The target is a chemotaxis protein from Cereibacter.

Target sequence: MSGPQTTPLRVVLERLAVQLDRLAAMSGEIEEAVGHDIAAAGGRLGGGEILQSLDDLVQSLAGLTAYVGRLGQDMGMEPMVNIHDAVAAVRQRSLATALAGQECERVESGSADFF

Starting minibinder sequence: SIEKIKKRAKKALKILEGFDEIFEDLINDLDDDDDGKDIKKHLKLAKKFAKIAIELFEVLIDIAENA

A model of the two together, with the target as the first chain:
């Protein structure tokens, strides 16, 4: 393996925005599923706080996605950063792979690895 | 700037840590009966998504500190 990984911070931010967007979408699917389950329970569960908290999470992830994406768009190809140690500490293997930029040859399935 | 990125990522961590606590409390309030079981499973997954988002911002901070 040749020298250390150096990556434009802009690219790191773009990769992060992609992962946050995926989390926002998956959280929205959870909110929909929970809404169905609460309705099926016929009011036995006090579901308003649950649904509000899920909506708050979805909105927060969407806002963070947009903000991180905009930070990346405002940057050029500098600064260059070494991502090696930070990526090595990531516990979720599919996440580490995505942040390292190694998903470019896989075709699909990244989100399944998060579960 | 890099300092703005670090400042914003730390704020994002505080927000996401709040969700971890909220979902833990909601999970603990639900029974394991037929009505609550599937909802509890979904809330555990939402909590996991918040934790993954936390990890993403921790990575960003670590990278920015070494820039």
């Amino acid at each position: 393996m040749s020298g250390p990984q150096t990556t434009p911070l802009r690219v790191v931010l773009e990769r992060l925005a992609v992962q946050l967007d995926r989390l926002a979408a998956m959280s929205g699917e959870i909110e929909e599923a929970v809404g169905h389950d609460i309705a099926a329970a016929g009011g036995r569960l006090g579901g308003g706080e649950i649904l509000q908290s899920l909506d708050d999470l979805v909105q927060s992830l969407a806002g963070l996605t947009a903000y991180v994406g905009r930070l990346g768009q405002d940057m050029g190809m500098e600064p260059m950063v070494n991502i090696h140690d930070a990526v090595a500490a990531v516990r979720q293997r599919s996440l580490a792979t995505a942040l390292a930029g190694q998903e470019c040859e896989r075709v699909e399935s990244g989100s399944a690895d998060f579960f | 700037s890099i300092e703005k990125i670090k400042k914003r990522a730390k704020k994002a961590l505080k927000i996401l840590e709040g969700f971890d606590e909220i979902f833990e409390d909601l999970i603990n309030d639900l029974d394991d009966d037929d009505d609550g079981k599937d909802i509890k499973k979904h809330l555990k997954l939402a909590k996991k998504f918040a934790k993954i988002a936390i990890e993403l911002f921790e990575v960003l901070i670590d990278i920015a500190e070494n820039a």

All structures and effects described here come from computer prediction, and none has been confirmed by experiment.

## Trial 1: Positions 39 and 55

I39→V + E55→Q, both in the binder's second helix, is predicted to improve binding. The shorter V39 stays against target D37 and trades I38 and L45 for I50. Q55 sheds a negative charge, keeps the hydrogen bond to the target's R91 backbone and shifts from V90 to L95. Either substitution could be responsible, and both enter the incumbent, the best design so far.

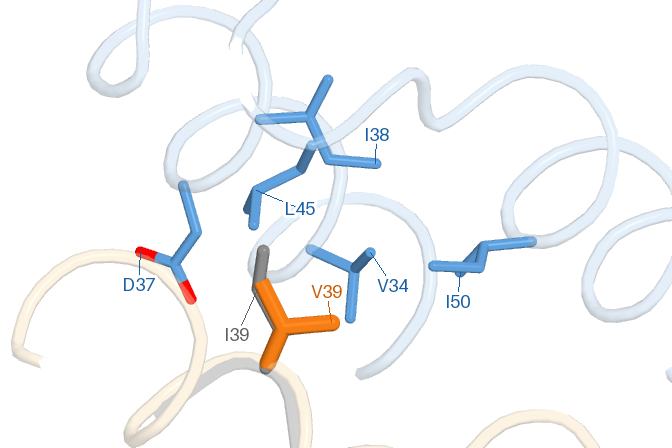
I39→V near target D37, I38, L45 and I50, with the old side chain gray, the new one orange and target residues blue. Only one of the repeated predictions is pictured each time, with dashes for its possible hydrogen bonds; the discussion ignores those that don't recur across predictions.

## Trial 2: Positions 42 and 60

H42→Y + L60→R brings a large predicted loss, with no reliable binding geometry. In the incumbent's second helix, H42 hydrogen-bonds to target D37, while L60 lies against target L13 and L16. Burying arginine among leucines is probably costly, though the bulkier tyrosine may contribute.

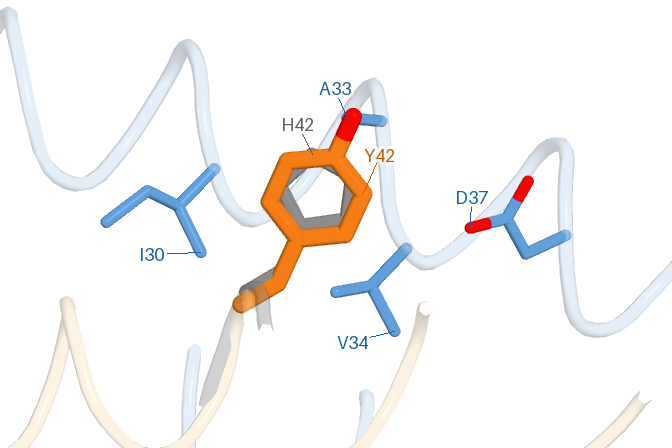
H42→Y beside target I30, A33, V34 and D37.

## Trial 3: Positions 8 and 39

R8→I + V39→Y is predicted to impair binding severely. Isoleucine in the first helix touches target Y67 and L71 but cannot make arginine's hydrogen bond to Y67. Y39 adds target I38, while binder D35 and H42 lose target L45 and A33, respectively. The ring may be displacing its neighbors.

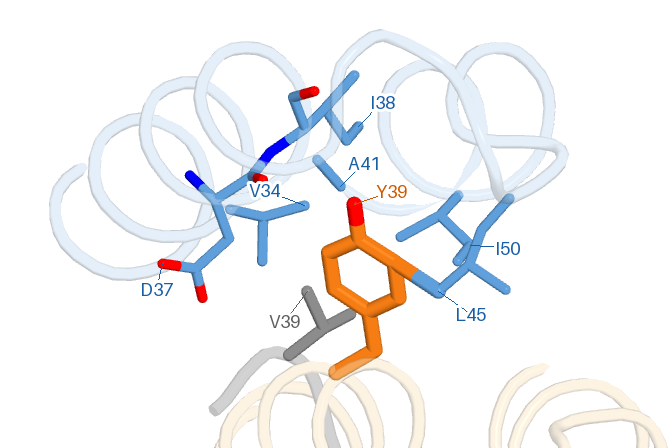
V39→Y among target D37, I38 and I50.

## Trial 4: Positions 26, 43, 53 and 59

With L26→R + L43→W + A53→L + V59→W, the predicted loss is large and the binder's placement uncertain. Every side chain grows. Binder L43 already fits against target I50 and L54, and A53 and V59 sit just within reach of hydrophobic target residues, so overcrowding is plausible.

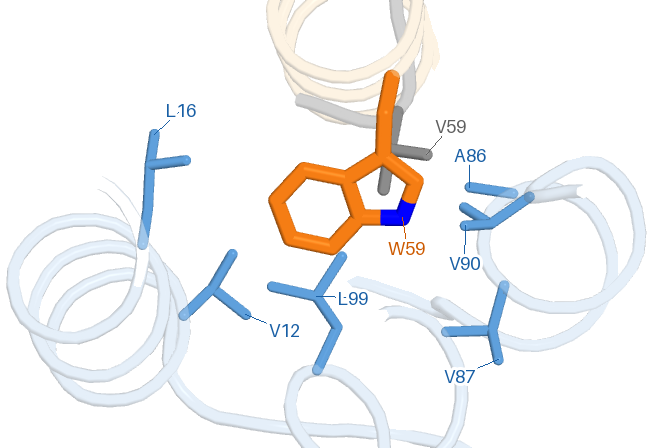
V59→W near target A86, V90 and L99.

## Trial 5: Positions 50 and 63

A50→F + I63→L is predicted to destabilize the complex. In the second helix, F50 reaches target L57, which alanine only grazed, and L63 retains target V81, I83 and A86. Binder D62 loses target A86, but these contacts do not clearly explain the outcome.

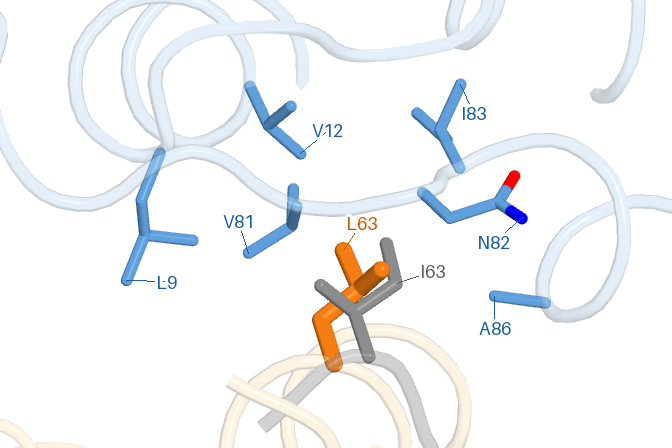
I63→L beside target V81, I83 and A86.

## Trial 6: Positions 35 and 67

A large predicted loss follows D35→Q + A67→F. Neutral Q35 gives up the salt bridge to target R44 and the contact with L45. At the binder's tail, F67 settles against target P79 and V81, while binder I2, I5 and R8 each lose an interaction. The ring may disturb the neighboring start of the first helix.

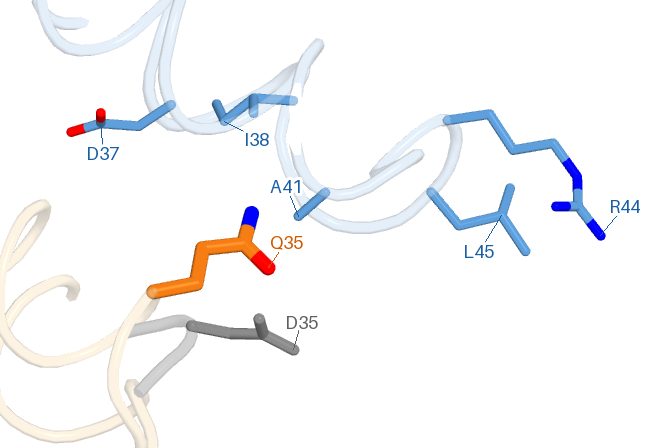
D35→Q near target A41, R44 and L45.

## Trial 7: Positions 4, 5, 48 and 53

K4→R + I5→L + K48→F + A53→P is predicted to impair binding. In the first helix, R4 lets go of target L71 and L5 of M75. F48, like the lysine, scarcely reaches target Q92. P53 meets target L20, L23 and L61 more closely, but proline lacks a backbone hydrogen-bond donor and may strain the second helix.

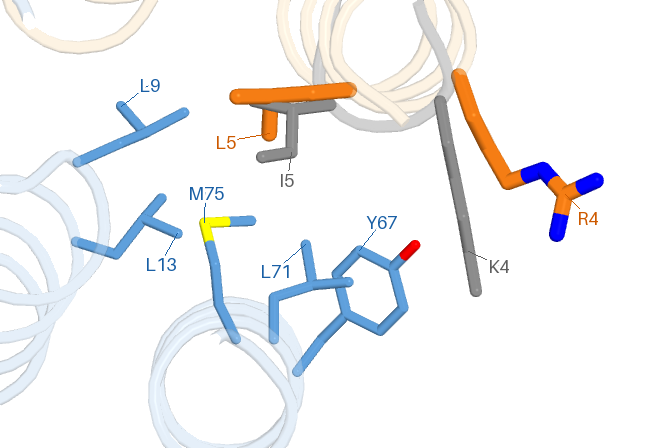
I5→L + K4→R near target L9, L71 and M75.

## Trial 8: Positions 39 and 46

V39→T + A46→V gives a predicted loss. Threonine resembles valine in shape but is polar, and it loosens contact with target D37 and I50. Further along the helix, V46 engages target I30 and L54. Either the hydroxyl or the added bulk could be unfavorable.

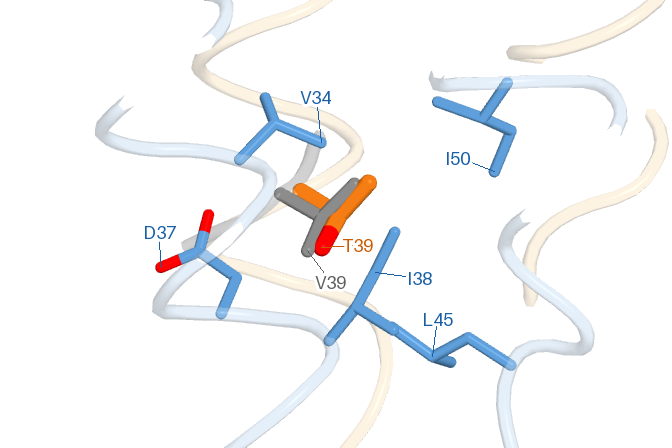
V39→T near target V34, D37, L45 and I50.

## Trial 9: Position 52

On its own, I52→K is predicted to destabilize the complex. Isoleucine in the second helix rests against target L23, Q92 and L95, and lysine loses L95. A flexible, charged side chain probably covers these leucines less well than a branched hydrocarbon.

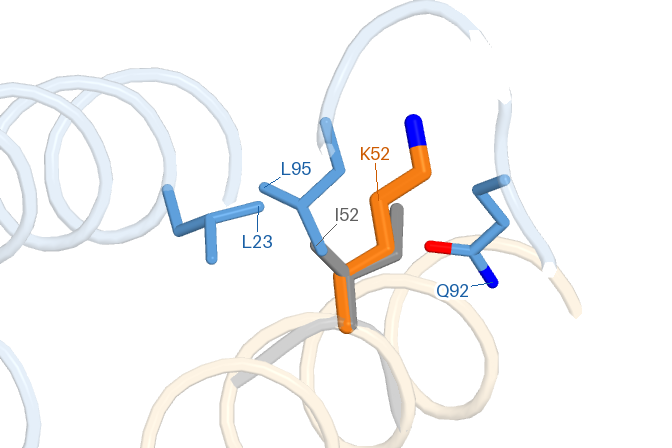
I52→K beside target L23, Q92 and L95.

## Trial 10: Positions 19, 56, 59 and 63

F19→I + L56→V + V59→F + I63→F is predicted to impair binding greatly, and no dependable arrangement emerges. The first helix loses a ring that covered target D56, L57 and S60. The second gains rings near target A86, where space may be short. The individual effects cannot be separated.

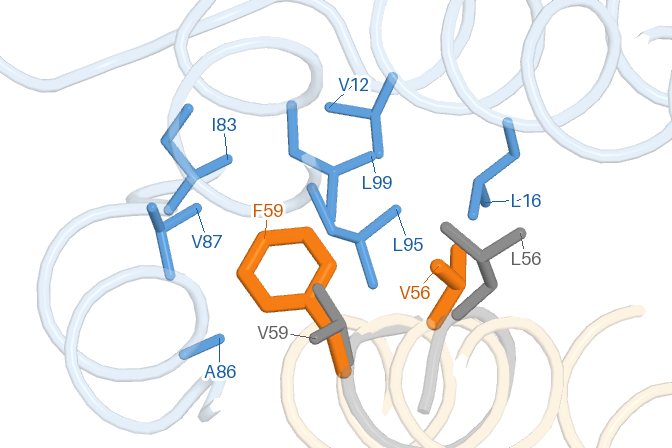
L56→V + V59→F, overlaid on the incumbent's pose, near target L16, A86, L95 and L99.

## Trial 11: Positions 8, 35, 39 and 63

For R8→Q + D35→E + V39→L + I63→M, the predicted loss is large. Q8 lacks the hydrogen bond to target Y67. E35 preserves the salt bridge to target R44 but leaves A41 and L45. L39 moves from target I50 toward V34 and L45, and M63 trades target A86 for V12. Conservative substitutions can apparently add up to a poor fit.

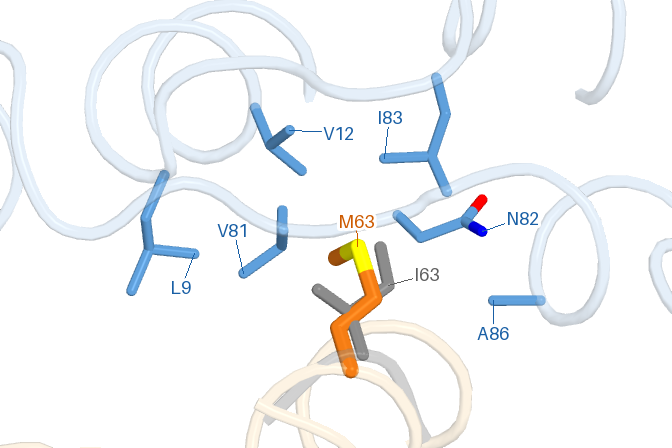
I63→M near target V12, V81, I83 and A86.

## Trial 12: Positions 4, 16, 43 and 60

K4→Q + L16→I + L43→E + L60→K is predicted to destabilize the complex severely, leaving its geometry unresolved. Charges replace binder leucines that faced target I50 and L54 (position 43) and L13 and L16 (position 60). Stripping water from those charges is a likely penalty.

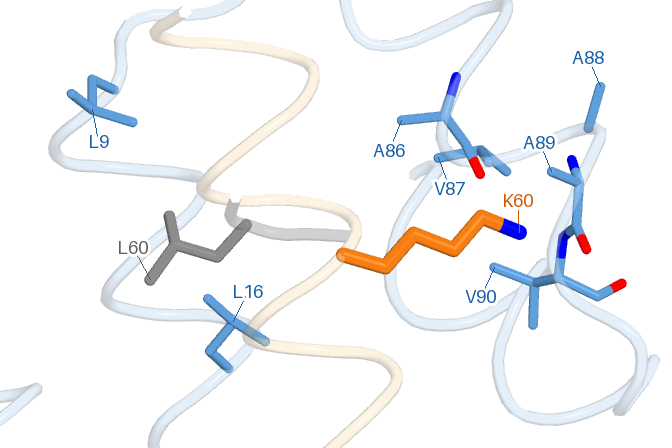
L60→K, overlaid on the incumbent's pose, near target L9, L16 and A86.

## Trial 13: Positions 23, 26, 45 and 55

A large predicted loss accompanies F23→N + L26→V + L45→P + Q55→M, and the binder finds no convincing position. Asparagine removes the ring lying on target S53, L54 and L57. Proline may bend the second helix beside target I30, and methionine's side chain cannot hydrogen-bond to the target's R91 backbone. Any of these could matter.

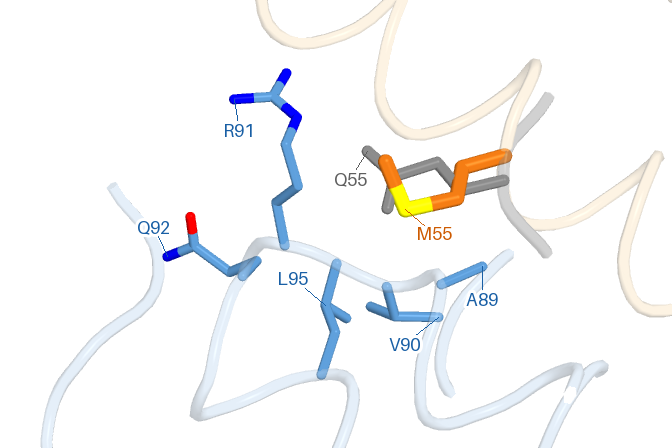
Q55→M near target V90, R91, Q92 and L95.

## Trial 14: Positions 23 and 39

F23→L + V39→F is predicted to impair binding greatly, with no trustworthy placement. Both positions remain hydrophobic, so shape is the likelier issue: leucine may underfill the site at target L54 and L57, and phenylalanine may crowd target D37 and I50.

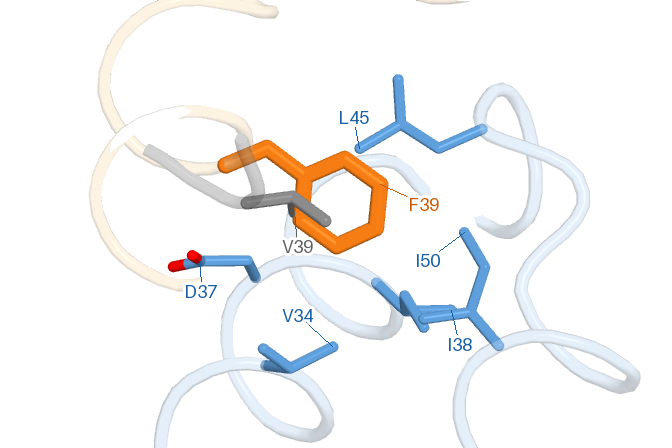
V39→F near target V34, D37, I38 and I50.

## Trial 15: Position 26

L26→Q yields a predicted gain. Late in the first helix, leucine touched target E49 and I50. Glutamine keeps I50 and hydrogen-bonds to target S53, while binder Q55 adds a hydrogen bond to target Q92 and binder I52 slips off that residue. An amide seems to suit this partly polar patch, and Q26 joins the incumbent.

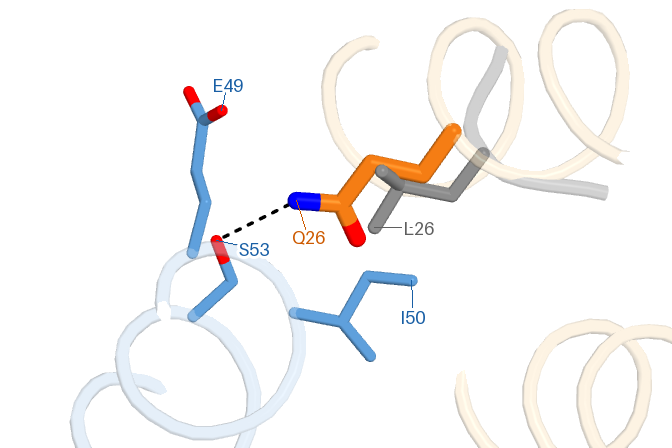
L26→Q beside target E49, I50 and S53.

## Trial 16: Position 23

F23→E alone produces a large predicted loss. Glutamate makes no lasting target contact where the ring covered S53, L54 and L57, and binder F19 shifts from target D56 and S60 toward S53. F23 thus appears to anchor the first helix, consistent with the earlier variants carrying asparagine or leucine here.

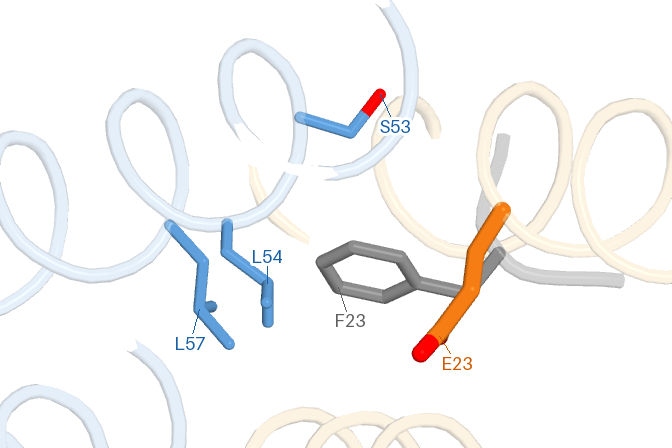
F23→E near target S53, L54 and L57.

## Trial 17: Positions 4, 50, 56 and 59

K4→N + A50→V + L56→G + V59→A is predicted to stabilize the complex. V50 gains target L57, N4 eases off target L71, and A59 remains peripheral. G56 surrenders leucine's packing against target Q19, L20, L95 and L99, yet binder A46 now meets target I30, and binder I52 meets target Q92 and L95. Smaller side chains may let the second helix seat better, though no substitution is isolated. All four are carried forward.

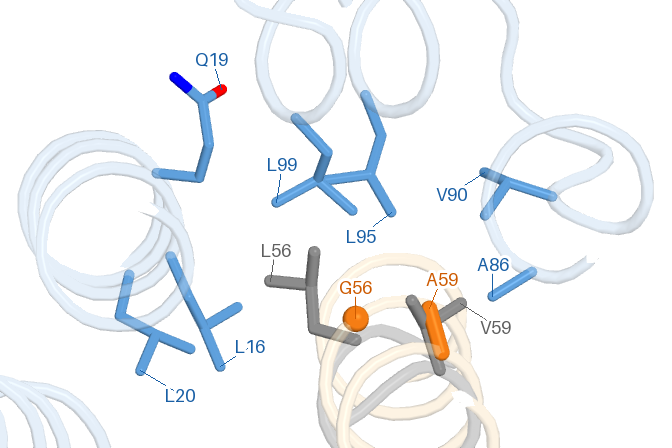
L56→G + V59→A near target L16, L20, A86, L95 and L99.

## Trial 18: Positions 8, 38, 42 and 55

R8→G + D38→K + H42→K + Q55→E leaves predicted binding essentially unchanged, so the incumbent stays. K38 removes a like-charge pairing with target D37, and K42 forms a salt bridge to it. G8 loses target L71, perhaps offsetting those changes. E55 retains the hydrogen bonds to the target backbone at R91 and Q92.

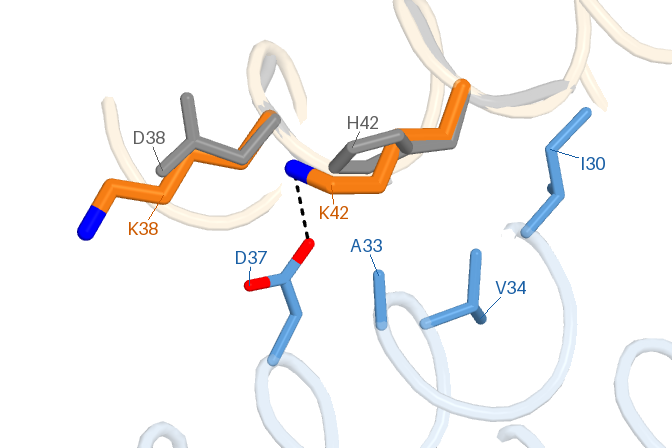
H42→K + D38→K near target A33, V34 and D37.

## What the target wants

The best design comes from trial 17 and carries K4→N + L26→Q + I39→V + A50→V + E55→Q + L56→G + V59→A. Its modelled interface is confident, with a large predicted gain over the start.

Final sequence: SIENIKKRAKKALKILEGFDEIFEDQINDLDDDDDGKDVKKHLKLAKKFVKIAIQGFEALIDIAENA

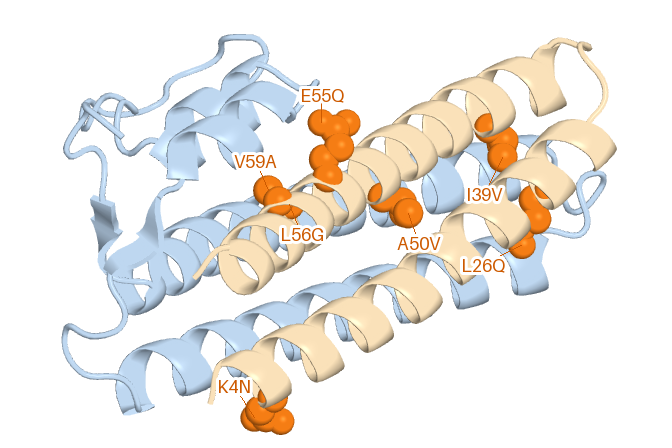
The final complex, with the target pale blue, the binder pale orange and side chains that differ from the start as orange spheres.

The predictions favor hydrophobic side chains along the target's leucine-rich helices. The clearest cases are an aromatic F23 against target L54 and L57 and a branched I52 against target L23 and L95. Binder F19, L43, L60 and I63 also carry the interface, but were only changed in combination. F49 and F57 cover further hydrophobic target surface and remain untested.

Polar side chains suit places with a partner: Q26 for target S53, Q55 for the target backbone at R91, and H42 for target D37. With less certainty, the predictions favor valine at binder positions 39 and 50 and small residues at 56 and 59.

They disfavor charges at binder positions 23 and 52, and probably at 43 and 60. Rings at 39 or 59 and prolines within the second helix are also best avoided, although the evidence comes only from combined substitutions.